# Fitting a Minibinder to the Active-Site Face of Thioredoxin

How does a protein grip a surface that offers so few side chains to hold? Around the active site of thioredoxin, here from the Terrabacteria group, glycines, prolines and exposed backbone lie beside a tryptophan and a scattering of charges. A binder has to displace water from this surface and make up for the hydrogen bonds that go with it.

The target sequence: MSAAVSDYTDAGFDQDVLKASGTVLVDFWAPWCGPCRLMVPLMDWAAETYAGRLQVGKLEVDGNPATRDAYQVQGIPTLILFRDGAEIARHEGAIARPQLQAFLDAHL

The starting minibinder, 84 residues long: GKSLREQVAEQLGQAAAFYLRHVPSPRQARRFLRYKGRYEERAYRRVERELRRRGLDPDSEEAEEVVLMIVDEEWFALVRAARQ

Every structure and binding outcome here came from computation, and none from experiment. Each trial edited the best design so far, which we will call the incumbent. All edits were to the binder.

## The tryptophan and the glycine-bearing loops

Our first trial was Q14G, in helix 1, and computed binding went down. The glutamine had rested against target W32, which glycine hardly reached. Lost cover for that ring could explain the drop, as could glycine's tendency to loosen a helix.

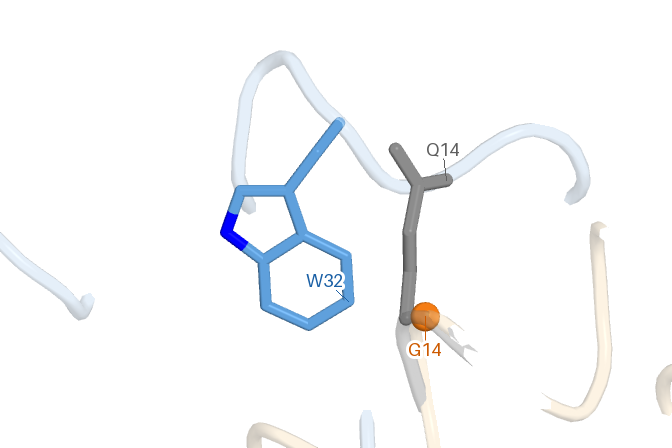
Q14G beside target W32, with the old side chain gray, the new one orange and the target blue. These views use one predicted model apiece and draw its polar contacts as dashes; the description keeps to bonds found in a majority of the models.

Next, E64D and F76N, both in helix 3, gave lower predicted affinity. Aspartate preserved the salt bridge to target R37. The phenylalanine, however, had lain across target G75, I76, E92 and G93, and asparagine only grazed the last two. I suspect the missing ring, although the edits came together.

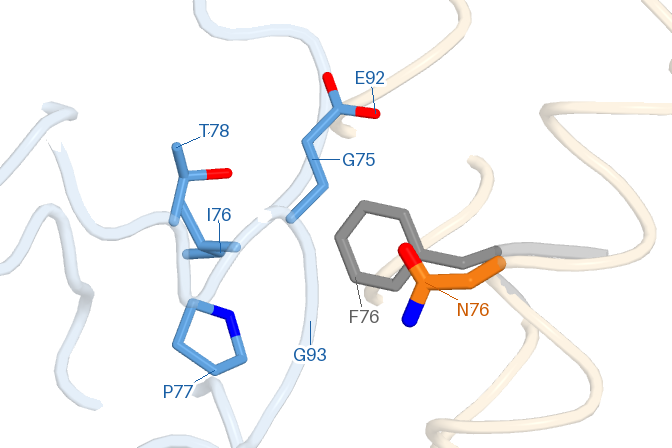
F76N near target G75, I76, E92 and G93.

R83G, at the end of helix 3, left predicted binding about the same. A hydrogen bond to target Q74 and a salt bridge to target E92 disappeared, while binder V23 settled against Q74. Polar pairs near a chain end may be worth little, since water competes for both partners.

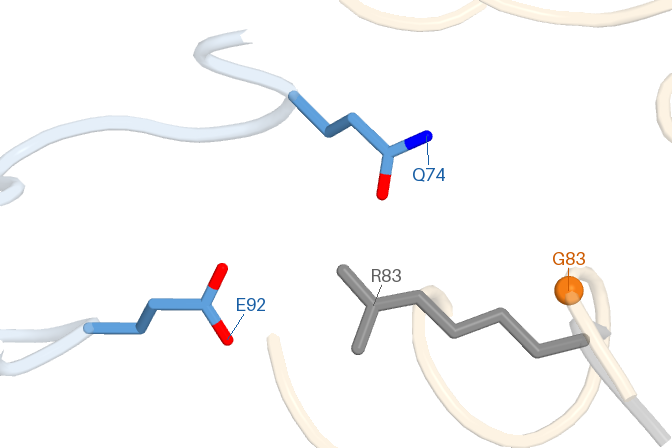
R83G with target Q74 and E92.

With D72S, in the middle of helix 3, computed binding went up sharply, and this design became the incumbent. Serine gave up contact with target G93 but kept both the contact with target P35 and the hydrogen bond to the backbone of target A94. Meanwhile, binder M69 reached target I95, and binder W75 reached target W32 and I76. Stripping water from a carboxylate is costly, so a small neutral residue probably offered the same bond more cheaply and let the helix sit closer.

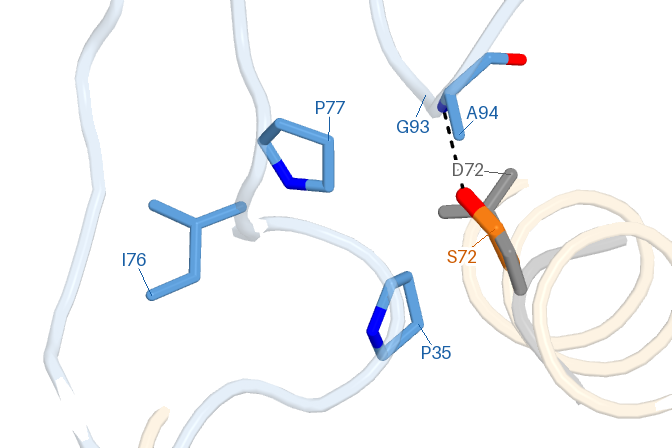
D72S among target P35, G93 and A94.

F76Q was predicted to destabilize the complex. Of the ring's partners on the target, glutamine retained E92 and lost G75, I76 and G93. Glycines leave the backbone accessible, and a flat, nonpolar ring seemed to cover it better than a flexible amide did.

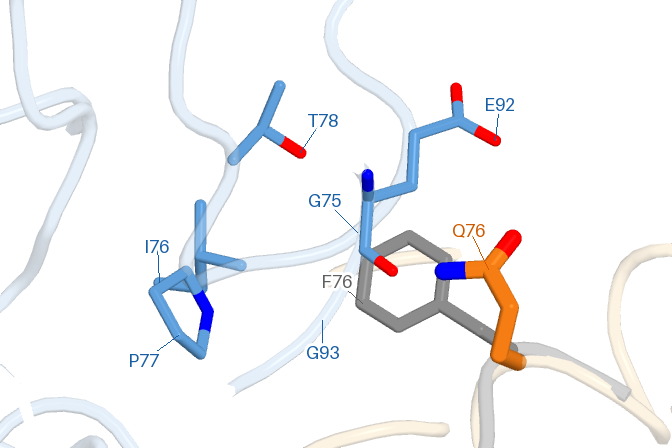
F76Q facing target G75, I76, E92 and G93.

## Helix 1, its following loop and the neighbouring helix 3

Predicted binding was far weaker after F18L and R21K, both in helix 1. The phenylalanine had spanned target W32, V61, R68, Q74 and G75. Leucine picked up target I76 but let go of V61 and R68. Lysine formed a salt bridge with target D62, which arginine had only brushed, so a new ion pair was no guarantee of improvement.

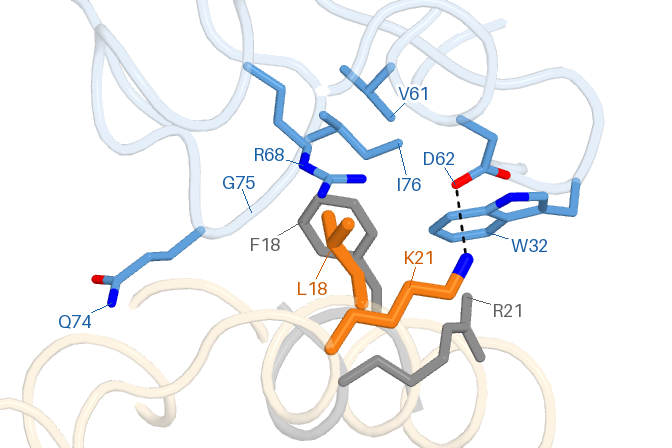
F18L and R21K with target W32, V61, D62 and R68.

In the loop after helix 1, V23N made no appreciable difference to predicted affinity. Both side chains merely skimmed target Q74, presumably too lightly for polarity to matter.

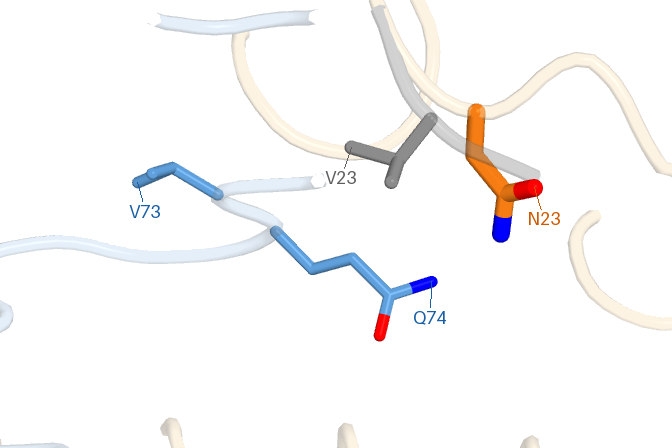
V23N beside target V73 and Q74.

Pairing F18M with S72Y sent computed binding steeply down. The model could not place this binder with confidence, so we have no new contacts to interpret. Tyrosine may have been too bulky for serine's spot by target P35 and A94, but the ring at binder position 18 was removed too.

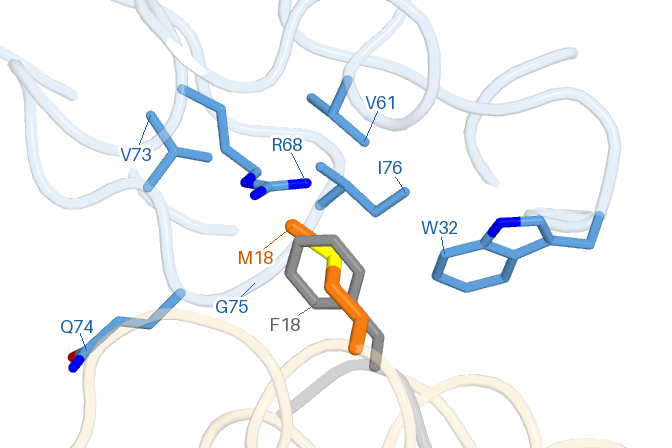
F18M with target W32, V61, R68 and Q74.

F18P was expected to reduce affinity greatly. Of phenylalanine's partners, proline kept only target W32. The damage also spread: binder Q11 lost its hydrogen bond to the backbone of target G34, and binder Q14 and W75 came away from W32. Proline cannot donate a backbone hydrogen bond, so it plausibly distorted helix 1.

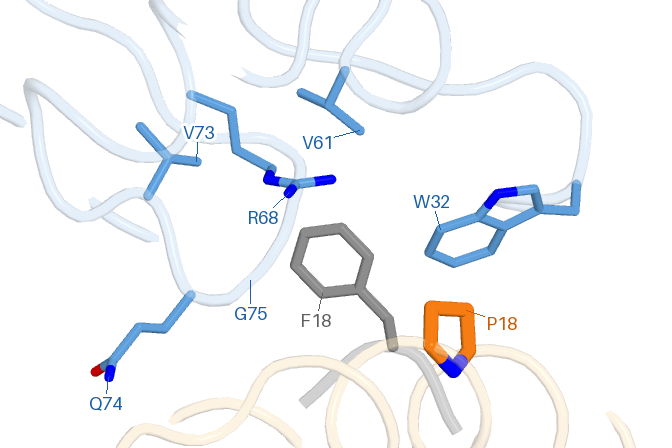
F18P opposite target W32, V61, R68 and G75.

Then came H22N in the loop and Y44F in helix 2, and computed binding held roughly steady. Asparagine, like histidine, lay against target R68 and hydrogen-bonded to it. Neither ring at binder position 44 made lasting contact with the target.

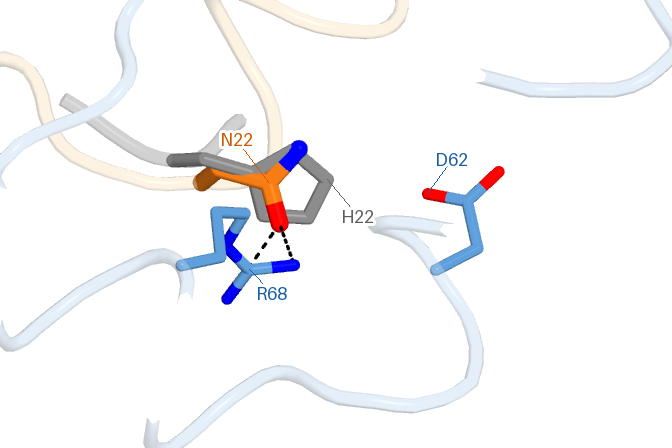
H22N near target D62 and R68.

Two helix 3 edits, L68I and F76Q, made predicted affinity much lower. Isoleucine still met target P35 and L38 but lost G34. Glutamine again engaged only target E92, now with a hydrogen bond to its backbone. Binder Q11, Q14 and S72 also lost their respective holds on target G34, W32 and P35. Because F76Q alone had cost less, isoleucine probably added harm, perhaps because its branch near the backbone changed how the helix was seated.

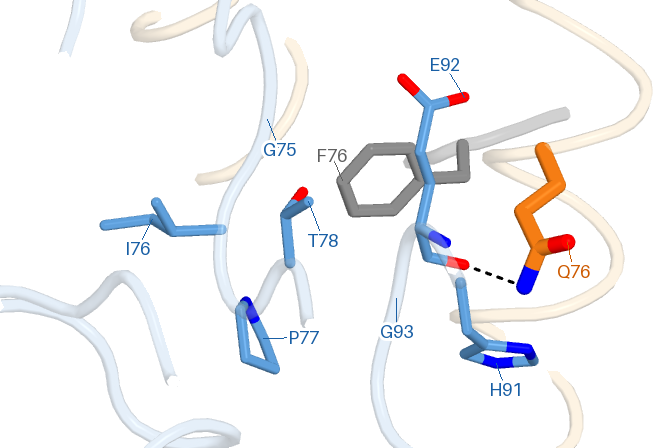
F76Q alongside target G75, I76, H91, E92 and G93.

H22N on its own left predicted affinity essentially unchanged. The contact and hydrogen bond with target R68 survived again, suggesting that an amide could stand in for the imidazole.

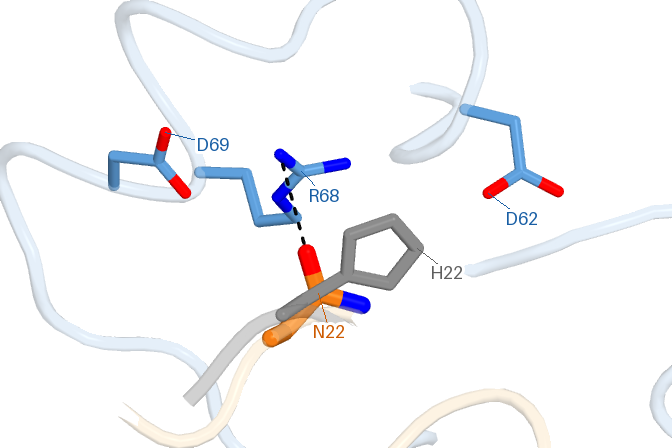
H22N with target D62, R68 and D69.

When F18L was tried alone, predicted binding was weaker. Leucine touched target W32, G75 and I76 but missed V61, R68 and Q74, so the site appeared to need breadth as well as hydrophobicity. The drop was milder than with R21K included, which suggests that the lysine had been a liability in that pair despite its salt bridge.

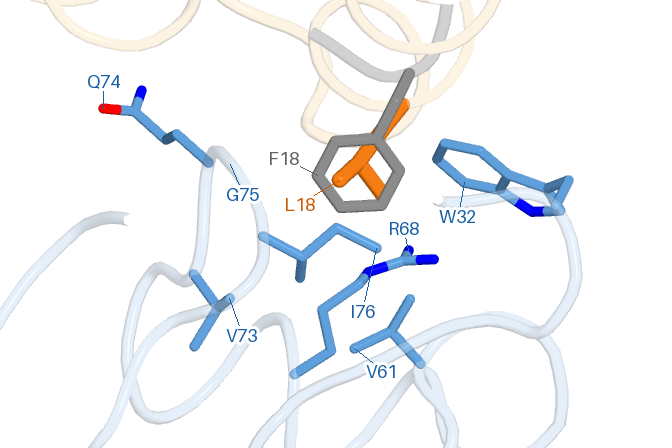
F18L among target W32, V61, R68, Q74 and I76.

## Around target W32, Q74 and the active site

Together, Q14L in helix 1 and W75F in helix 3 were predicted to stabilize the complex, and both joined D72S in the new incumbent. Leucine took over glutamine's contact with target W32. The smaller ring at binder position 75 stayed on target G75 while releasing W32 and I76. A nonpolar leucine may suit the target's indole better than an amide does, but this trial could not divide the credit.

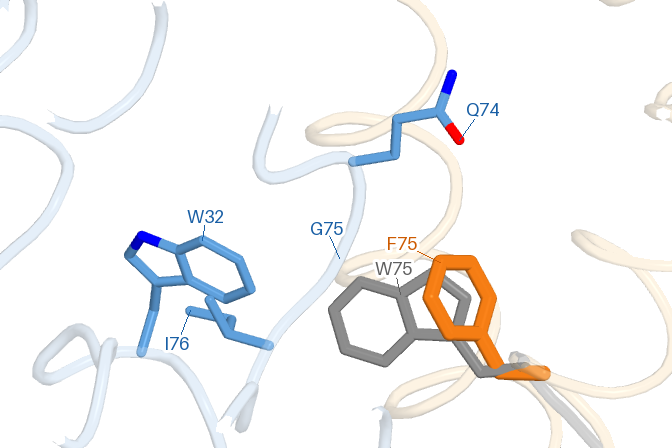
W75F near target W32, G75 and I76.

Computed binding scarcely moved with Q28D, in helix 2. Glutamine had made only glancing contact with target Q74, and aspartate made none that persisted, so there was apparently little to lose.

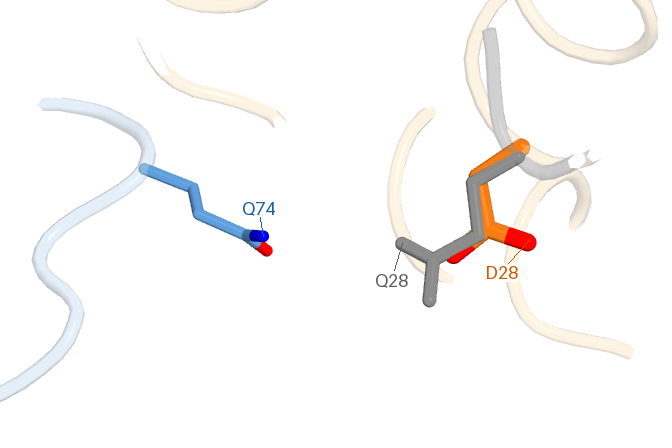
Q28D and target Q74.

What about F18Y? Predicted affinity stayed about level, and the incumbent kept its phenylalanine. Tyrosine preserved the ring's contacts and added a hydrogen bond to the backbone of target V73. That bond may have just repaid the cost of taking the hydroxyl out of water.

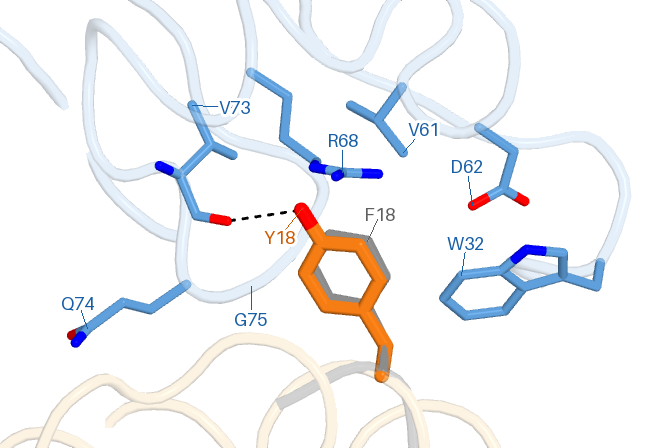
F18Y among target W32, V61, R68 and V73.

F75W with R80Y, both in helix 3, was expected to reduce affinity. Tryptophan regained target W32 and I76, and tyrosine hydrogen-bonded to target E92, which arginine had hardly reached. Binder R21 also gained a salt bridge to target D62, and binder H22 a hydrogen bond to target R68. These added contacts did not explain the decline, and neither edit was tested alone.

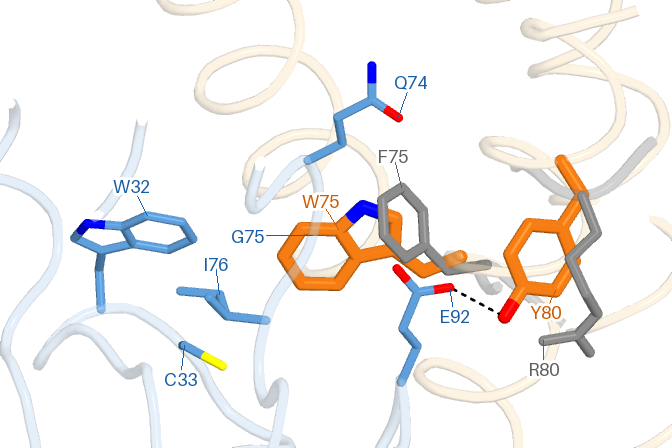
F75W and R80Y with target W32, G75, I76 and E92.

Q11T in helix 1 and Q28L in helix 2 left predicted binding much as it was. Threonine traded the hydrogen bond to the backbone of target G34 for contact with target P35, while leucine lost glutamine's faint touch on target Q74. Binder R83 also lost its hydrogen bond to Q74. These changes were presumably small or offsetting.

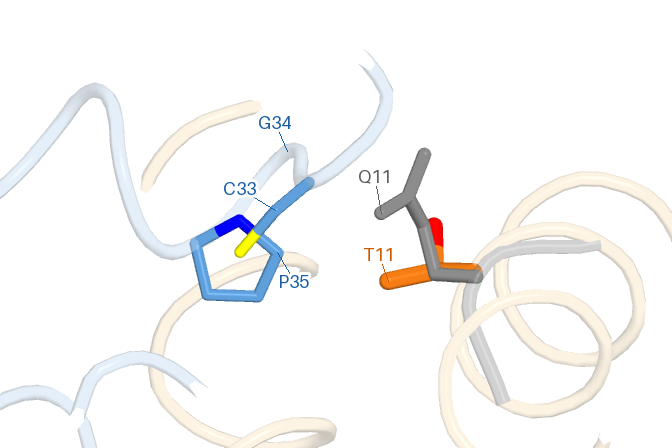
Q11T beside target C33, G34 and P35.

## The whole interface

The best design overall carried Q14L, D72S and W75F. Its predicted binding was far stronger than that of the starting design, and its interface was modelled with confidence.

Its sequence: GKSLREQVAEQLGLAAAFYLRHVPSPRQARRFLRYKGRYEERAYRRVERELRRRGLDPDSEEAEEVVLMIVSEEFFALVRAARQ

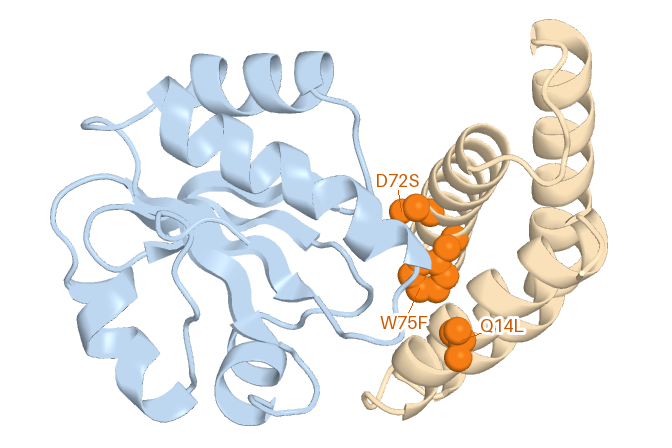
The final complex, with the target pale blue, the binder pale orange and the side chains that differ from the start as orange spheres.

So what did this target want from a binder? The predictions favored two aromatic anchors: phenylalanine or tyrosine at binder position 18, reaching from target W32 to V61 and R68, and phenylalanine at position 76, over target G75, I76, E92 and G93. At binder position 72, they favored a small, neutral serine, hydrogen-bonded to the backbone of target A94. Leucine at 14 and phenylalanine at 75 were favored as a pair, and leucine appeared preferable to isoleucine at 68. Binder positions 11, 22, 23, 28, 44 and 83 tolerated the edits tried.

The predictions argued against glycine at binder position 14, leucine or proline at 18, amides at 76, and aspartate or, less certainly, a bulky residue at 72. Extra hydrogen bonds and salt bridges were unreliable guides. The favored pattern was broad nonpolar cover for the target's loops, with a small polar side chain to meet its exposed backbone.